The target is a DUF2147 domain-containing protein from a Bacteroidales bacterium, and the sequence shown may be just one domain of it.

Target sequence: MNRIYLIFLLLLPYFAYAQQNKADDIVGYYYNIDPFTGDASQIYIYKTNKNKYEGKVCWVDKEEKKKFLNLVFLKDLEFNNGKNEWQNGVVKYPGKNGTYAMTMKFESETRLKVRGYWGVALLGKTVYWHKEKEKRN

The binder is a nanobody of 117 residues, numbered sequentially along the chain rather than by an antibody scheme.

Starting design: QVQLAESGGGLVQPGGSLRLSCSASGGTSDLKIMGWYRQAPGKQRELVASIAINKRGVTNYADSVKGRFTISRDNVEKRVYLEMNNLKPEDTAVYYCNAQTWDDDYWGQGTQVTVSS

Backbone model:
Amino acid sequence: MNRIYLIFLLLLPYFAYAQQNKADDIVGYYYNIDPFTGDASQIYIYKTNKNKYEGKVCWVDKEEKKKFLNLVFLKDLEFNNGKNEWQNGVVKYPGKNGTYAMTMKFESETRLKVRGYWGVALLGKTVYWHKEKEKRN
Amino acid sequence: QVQLAESGGGLVQPGGSLRLSCSASGGTSDLKIMGWYRQAPGKQRELVASIAINKRGVTNYADSVKGRFTISRDNVEKRVYLEMNNLKPEDTAVYYCNAQTWDDDYWGQGTQVTVSS
């Protein structure tokens, strides 16, 4: 008789996509297809001793891109708990002038929205990285 | 203004096969990546497969579908296919086509795939 009815479950918001993250959830391996070149890479994001995160290239799909292996191209990424996102990432590529800002937010447990602001052009660009369980070989 | 149309869903027995198709129309010149996601009841939408829209056509697959599913594309018409073989009850979901540009991504309305005996 005292069934808390299915109606109660149906009234709860269904937010499977809007889970609150913890700062260390960003640690891991991410498969990226560069929207400009179409080249694939895997990025490893790891925690530093200052409660910030760095990103380095840990795998590439093209022989000529192997020169970028172990490049730490992303630094100073930090979690904003109130916005549920990582912010203030600084990106620098070898041979390029200037630096880039980067923000990241999960859209699901494995889909990471990465938004970057490149160079003197303040245009935001968005790419989506897929979180993977293991490093690629 | 990219518009995506999926087709090919339906009911199939375990071990069966289906082929999904997605066509992109509208402002498609800036498409960089297309792919398939799926969402089962009570689960998050998850990647199934993606493919780069360039000469190399680099792909990615979720671990759960590797060896069973194949993504491919038609370079001329901005169309992608998902060949689904050896289907299992856990493949039951709404399958969404996704297309990505630099600034946005776009979703289809979804097509139901049901794997049941």
């Amino acid at each position: 008789m005292n069934r808390i009815y299915l109606i109660f479950l149906l009234l709860l918001p269904y937010f499977a996509y809007a889970q609150q993250n913890k700062a260390d959830d960003i640690v891991g391996y991410y498969y990226n297809i560069d929207p400009f070149t179409g080249d694939a890479s895997q990025i490893y994001i790891y925690k530093t001793n200052k409660n910030k995160y760095e990103g380095k290239v840990c795998w590439v799909d093209k022989e000529e891109k192997k020169k970028f292996l172990n490049l730490v191209f992303l630094k100073d990424l930090e979690f904003n708990n109130g916005k549920n996102e990582w912010q203030n990432g600084v990106v620098k590529y070898p041979g390029k002038n200037g630096t880039y800002a980067m923000t990241m937010k999960f859209e699901s447990e494995t889909r990471l929205k990465v938004r970057g602001y490149w160079g003197v052009a303040l245009l935001g660009k968005t790419v989506y990285w897929h979180k993977e369980k293991e490093k690629r070989n | 203004q990219v518009q995506l149309a999926e087709s090919g869903g339906g009911l199939v027995q375990p071990g069966g096969s289906l082929r999904l198709s997605c066509s992109a129309s509208g402002g498609t010149s800036d498409l960089k990546i297309m792919g398939w996601y799926r969402q089962a009841p009570g689960k998050q939408r998850e990647l199934v497969a993606s493919i780069a829209i360039n000469k190399r056509g680099v792909t990615n697959y979720a671990d759960s579908v590797k060896g069973r599913f194949t993504i491919s594309r038609d370079n001329v018409e901005k169309r992608v296919y998902l060949e689904m073989n050896n289907l299992k009850p856990e493949d039951t979901a709404v399958y969404y086509c996704n297309a990505q540009t630099w600034d946005d991504d776009y979703w289809g309305q979804g097509t139901q795939v049901t794997v049941s005996s």

The site spans target strands carrying Y31, I33, D39, R111, K125, T126, Y128 and H130, and loops carrying P35, F36, D61, K62 and E107. All structures and outcomes here are computed, not measured. Each variant is compared with the baseline, the best design up to that point.

Problem: What does D105R, in the binder's CDR3, do to the starting design?

Solution: The modelled interface deteriorates sharply. D105 forms a salt bridge with target R111 and packs against target Y128, despite the like charge of target E107 nearby. With arginine, no reliable pose emerges, plausibly because a positive charge now faces R111.

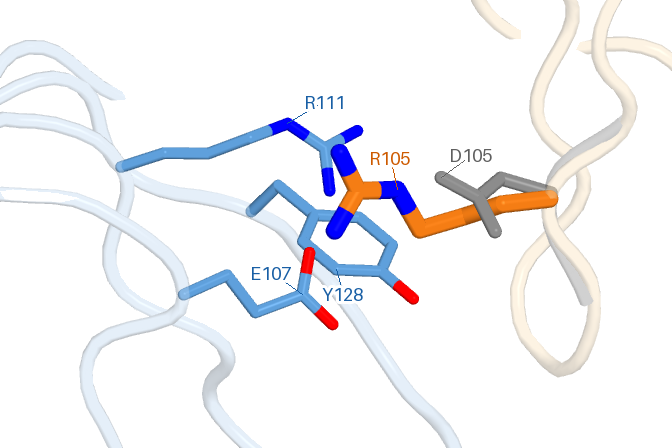
D105R overlaid on the baseline pose near target E107, R111 and Y128, with the old side chain gray, the new one orange and target residues blue. Here and below, any dashes link polar atoms that lie close in one sampled model; the text counts only contacts that most of the models share.

Problem: How does R56V in CDR2 fare?

Solution: The modelled interaction gets much weaker. R56 makes salt bridges with target D39 and D61 and lies against the positively charged target K62. Valine has neither the length nor the charge to pair with those aspartates, which may be why the binder's placement becomes uncertain.

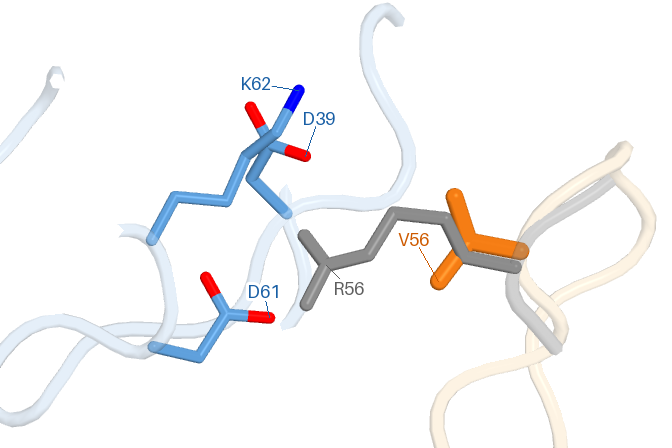
R56V overlaid on the baseline pose, with target D39, D61 and K62.

Problem: What follows from making A52Q and T59I together in CDR2?

Solution: A large deterioration of the modelled interface follows. A52 only grazes target I33 and G38, while T59 hydrogen-bonds through its backbone to target Y31. Glutamine may be too bulky where alanine sits, but the variant has no dependable pose, and the two effects cannot be separated.

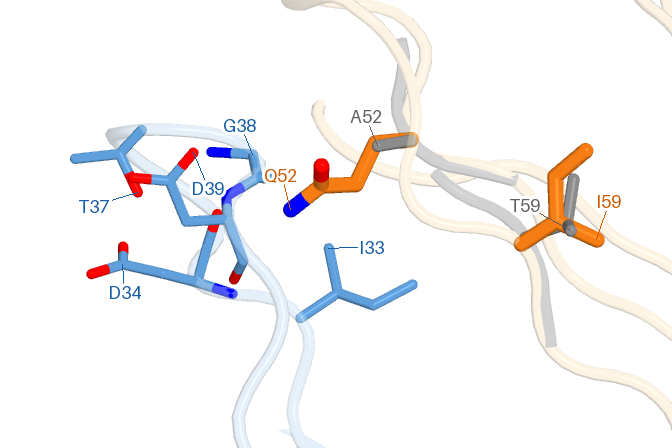
A52Q and T59I overlaid on the baseline pose, with target I33, T37, G38 and D39.

Problem: What is the effect of D103V in CDR3?

Solution: The modelled interface improves, and D103V enters the baseline. The aspartate's salt bridge with target K125 gives way to light contact between valine and target R115 and T126. These contacts do not explain the gain, though an exposed salt bridge can be worth little, since both charges are also well accommodated by water.

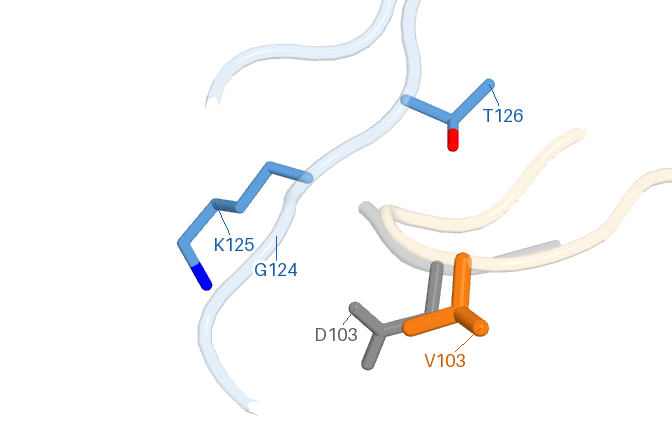
D103V beside target G124, K125 and T126.

Problem: How does the design respond to V58Y in CDR2?

Solution: Its modelled interaction becomes far weaker. V58 packs against target I33, a pairing of compact hydrophobic side chains. The tyrosine variant cannot be placed with confidence, suggesting that there is too little room for an aromatic ring.

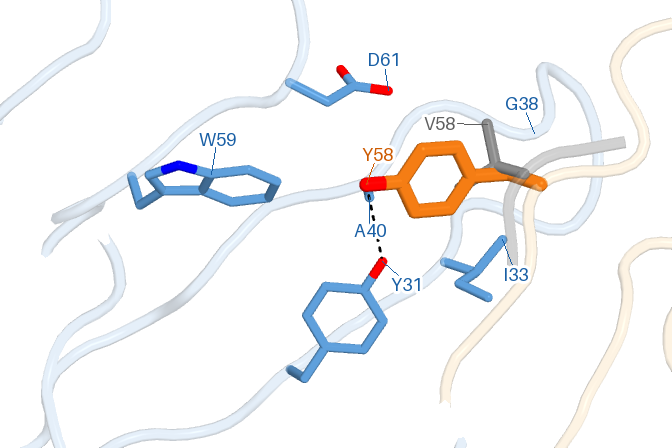
V58Y among target Y31, I33, A40, W59 and D61.

Problem: What happens with D105P in CDR3?

Solution: The modelled interface deteriorates greatly. Proline removes the carboxylate that pairs with target R111 and restricts the backbone beside target Y128. Either could account for the lack of a trustworthy pose.

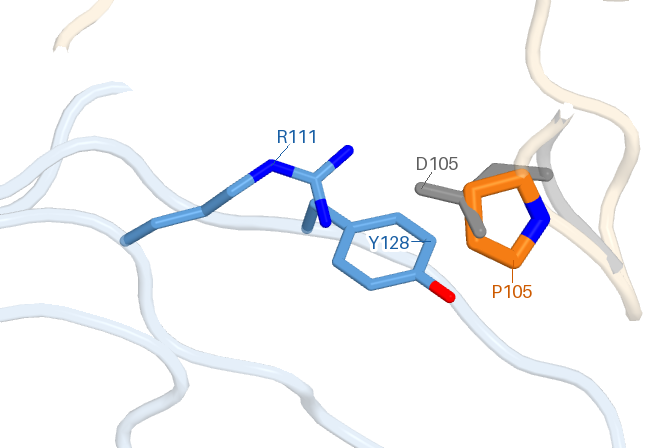
D105P overlaid on the baseline pose, with target R111 and Y128.

Problem: What does I33L do in the binder's CDR1?

Solution: It makes the modelled interaction much weaker. The binder's I33 packs against the target's own I33, and leucine leaves the pose unresolved. These side chains are the same size but branch at different carbons, so the fit probably depends on shape as well as hydrophobicity.

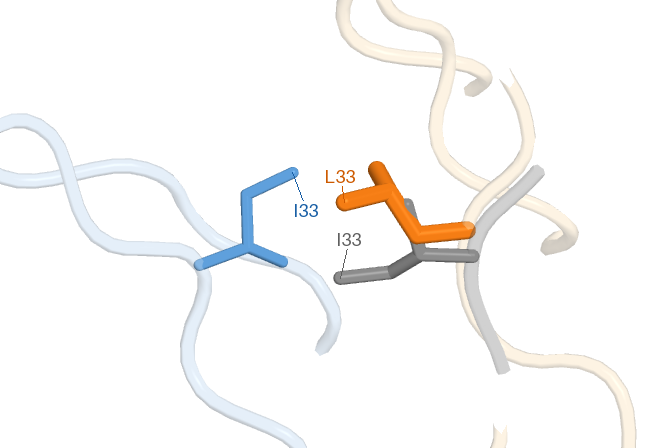
The binder's I33L substitution beside target I33.

Problem: How does R56K in CDR2 compare with the baseline?

Solution: The modelled interaction gets weaker. Lysine keeps the positive charge but loses the salt bridges to target D39 and D61, merely brushing target T37 and K62. Arginine's longer reach and broad guanidinium group seem necessary to engage both aspartates.

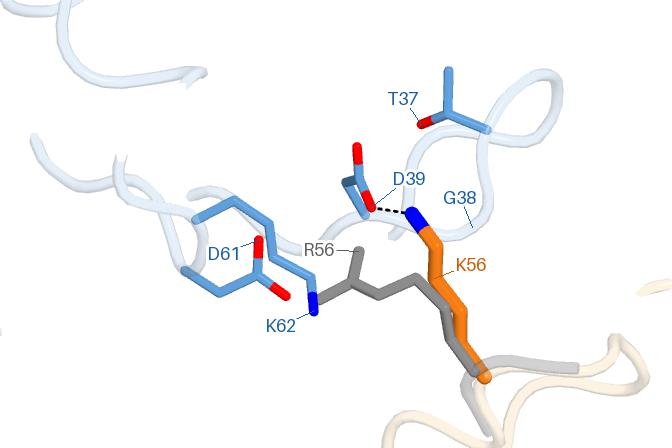
R56K with target T37, D39, D61 and K62.

Problem: What comes of W102G in CDR3?

Solution: The modelled interface deteriorates. W102 packs against target P35, F36 and K125 and shares a backbone hydrogen bond with target T126, whereas glycine makes only faint contact with target P35, T126 and V127. The whole pose shifts: binder N54 trades its hydrogen bond to the backbone of target T37 for one to G38, and binder V58 takes over from T59 in bonding to target Y31. Binder R56 gains packing against target D61, while binder N60 loses its hydrogen bond to target R136. A side chain at 102 may help hold the loop in register.

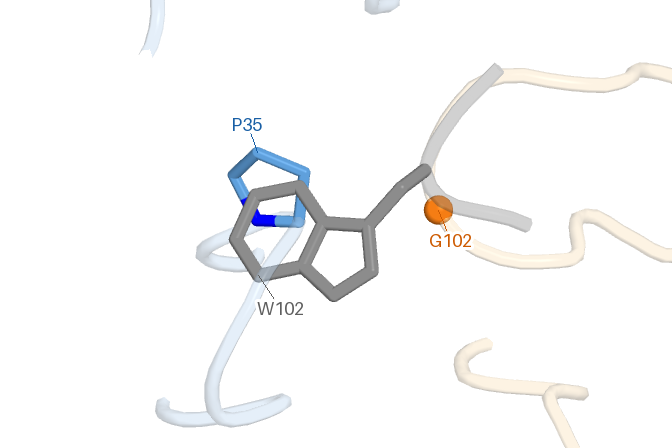
W102G near target P35, with the earlier binder overlaid on the variant's pose.

Problem: How does T101E in CDR3 turn out?

Solution: The modelled interaction is far weaker. T101 makes only slight contact with target T126, yet the glutamate variant finds no convincing pose. So small a contact does not explain the loss, and an effect on the loop's shape is only a possibility.

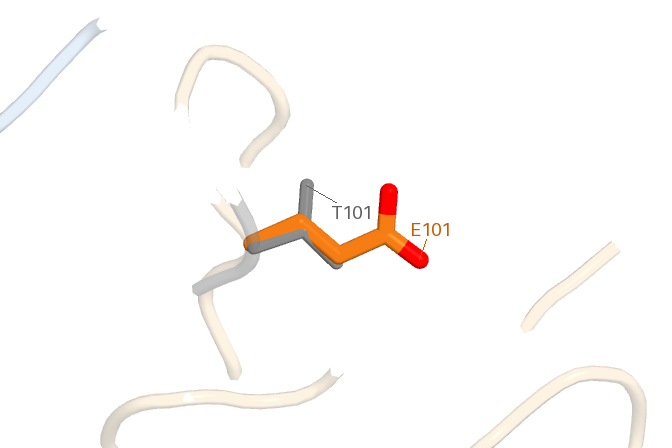
T101E overlaid on the baseline pose, with no target residue near enough to be drawn.

Problem: What is the result of R56G in CDR2?

Solution: The modelled interface deteriorates severely, with no reliable pose. Glycine offers nothing to replace the salt bridges with target D39 and D61 or the packing against target K62. Together with valine and lysine, it points to a need for arginine in particular.

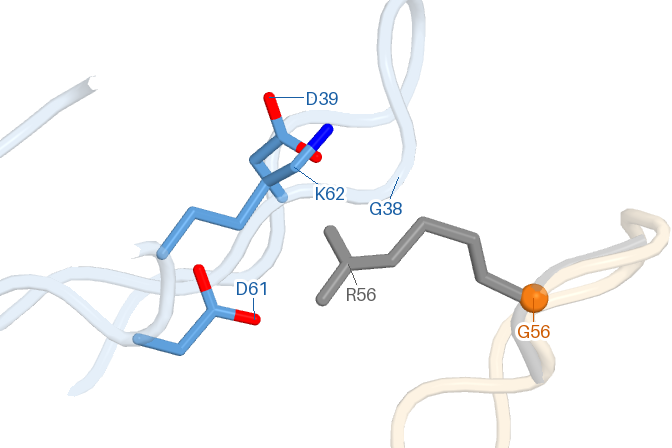
R56G overlaid on the baseline pose, with target G38, D39, D61 and K62.

Problem: What do S50F and R56E do together in CDR2?

Solution: They leave the modelled interaction much weaker and the pose in doubt. S50, which lightly touches target I33, becomes a large ring, while glutamate at 56 brings a negative charge toward target D39 and D61. Earlier variants suggest that losing R56 could be enough, so the effect of phenylalanine remains unknown.

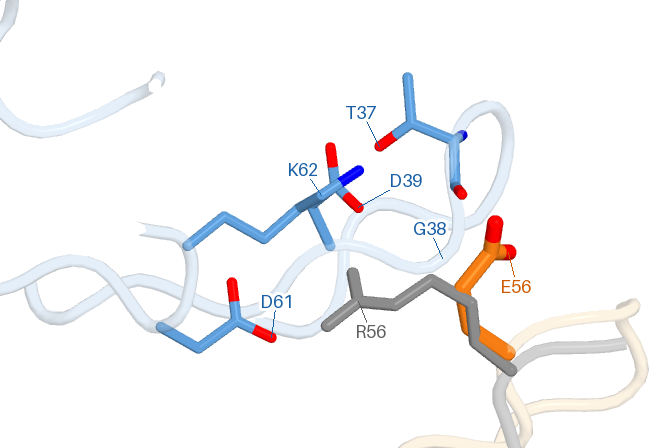
R56E overlaid on the baseline pose, with target D39, D61 and K62.

Problem: How does V58I in CDR2 fare alongside D105E in CDR3?

Solution: The modelled interface deteriorates markedly. I58 still packs against target I33 and now reaches target D61 too. E105 retains the salt bridge to target R111, the packing against Y128 and the proximity to E107. The contacts therefore do not explain the loss. Each side chain grows by a carbon, which might strain the fit, but neither can be singled out.

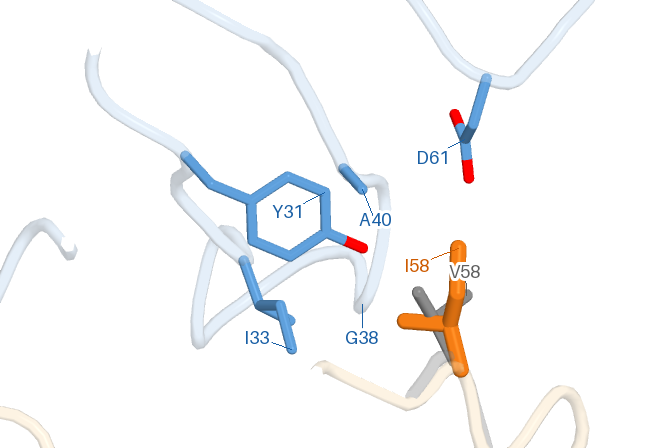
V58I among target Y31, I33, A40 and D61.

Problem: What happens when A52P in CDR2 is combined with D105F in CDR3?

Solution: The modelled interaction gets far weaker, and the binder has no settled placement. Proline constrains the backbone where alanine grazes target I33 and G38, and phenylalanine cannot form the salt bridge with target R111. The loss fits the other results at 105, though either substitution could contribute.

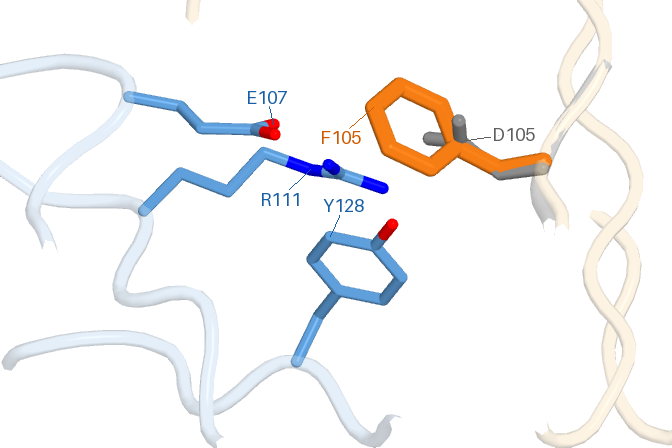
D105F overlaid on the baseline pose, with target E107, R111 and Y128.

Problem: What does W102T do in CDR3?

Solution: The modelled interaction gets much stronger, and W102T joins D103V in the baseline. Threonine gives up tryptophan's packing against target K125 but keeps that against P35 and F36, along with the backbone hydrogen bond to target T126. No added contact explains the gain. Threonine favors an extended backbone and may support pairing with the target strand, without tryptophan's bulk or glycine's flexibility.

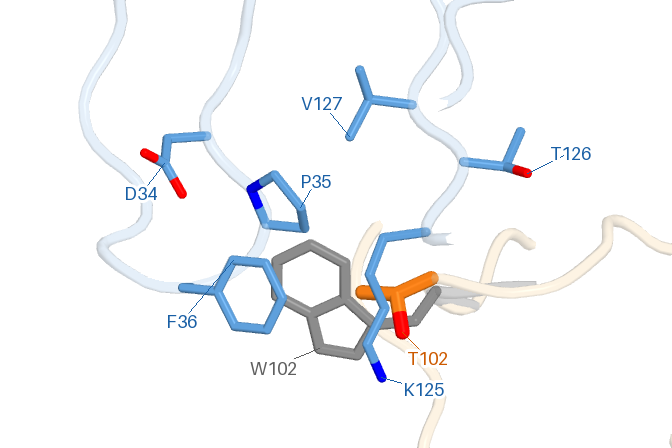
W102T with target P35, F36, K125, T126 and V127.

Problem: What is the outcome of S50D in CDR2 with D105A in CDR3?

Solution: The modelled interface deteriorates steeply, and no credible pose remains. Aspartate at 50 puts a charge near the hydrophobic target I33, while alanine at 105 removes the partner of target R111. Both are plausible costs, and this variant cannot distinguish them.

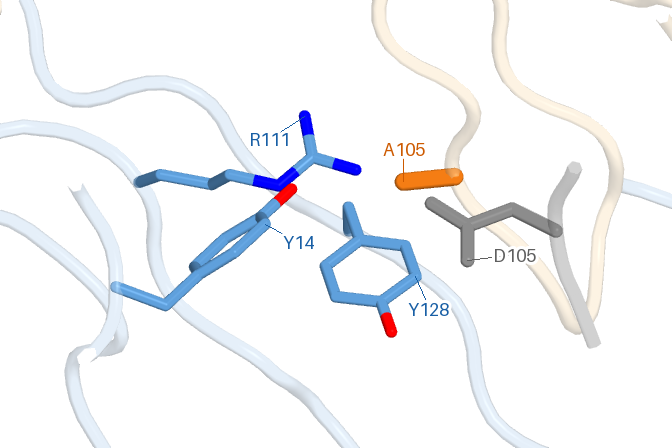
D105A with target Y14, R111 and Y128.

Problem: How do S50L and I53L, both in CDR2, affect the design?

Solution: The modelled interface improves, and both substitutions are carried forward. Serine at 50 skims target I33, and leucine lightly touches target H130 as well. Position 53 has no lasting target contact before or after. Elsewhere, binder I33 gains packing against target P35, and binder Y37 now packs against and hydrogen-bonds to target H130. The pair may help neighboring residues settle against the target, but neither leucine can be credited alone.

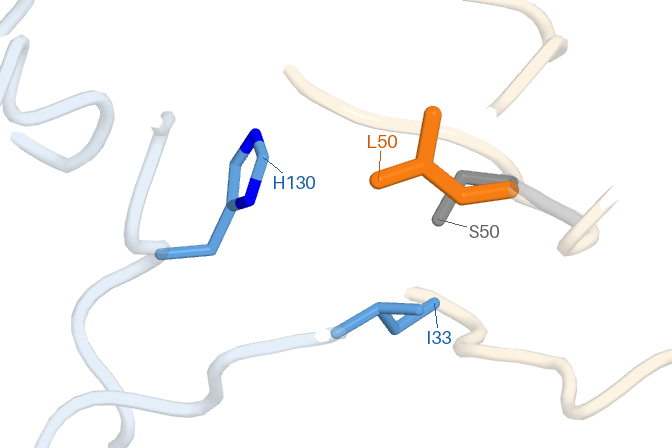
S50L beside target I33 and H130.

The best design overall carries S50L, I53L, W102T and D103V. Its modelled interaction is much stronger than that of the starting design, and its interface is predicted with confidence.

Final design: QVQLAESGGGLVQPGGSLRLSCSASGGTSDLKIMGWYRQAPGKQRELVALIALNKRGVTNYADSVKGRFTISRDNVEKRVYLEMNNLKPEDTAVYYCNAQTTVDDYWGQGTQVTVSS

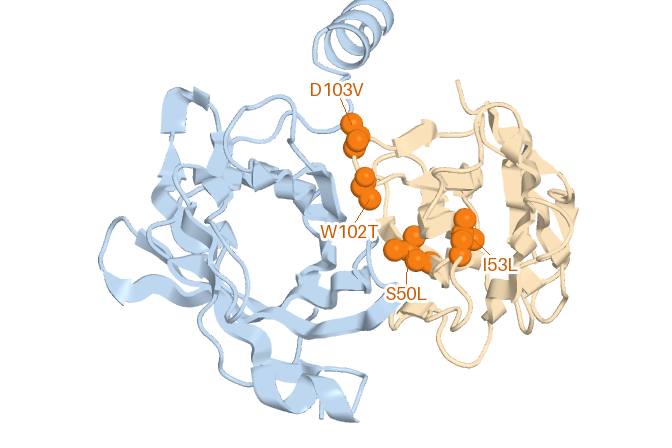
The final complex, with the target pale blue, the binder pale orange and the side chains that differ from the start as orange spheres.

The predictions favor a binder with well-matched charges at two places: arginine at 56 for target D39 and D61, and aspartate at 105 for target R111 and Y128. Against target I33, they favor compact hydrophobic side chains, isoleucine at 33 and valine at 58, with alanine kept at 52 and leucines at 50 and 53 supported only as a pair. In CDR3, they favor keeping T101, with threonine at 102 against target P35 and F36 and valine at 103. Both T102 and V103 form backbone hydrogen bonds with target T126 in the final model. The binder's framework also takes part, with Y37 and W107 against target R111, and Y37 and L47 against target H130, although no variant tests these positions.

The predictions argue against replacing R56 or D105, placing an aromatic ring at 58, or putting glutamate at 101 or glycine at 102. They also caution against assuming that similar residues are interchangeable, since both I33L and R56K weaken the modelled interaction.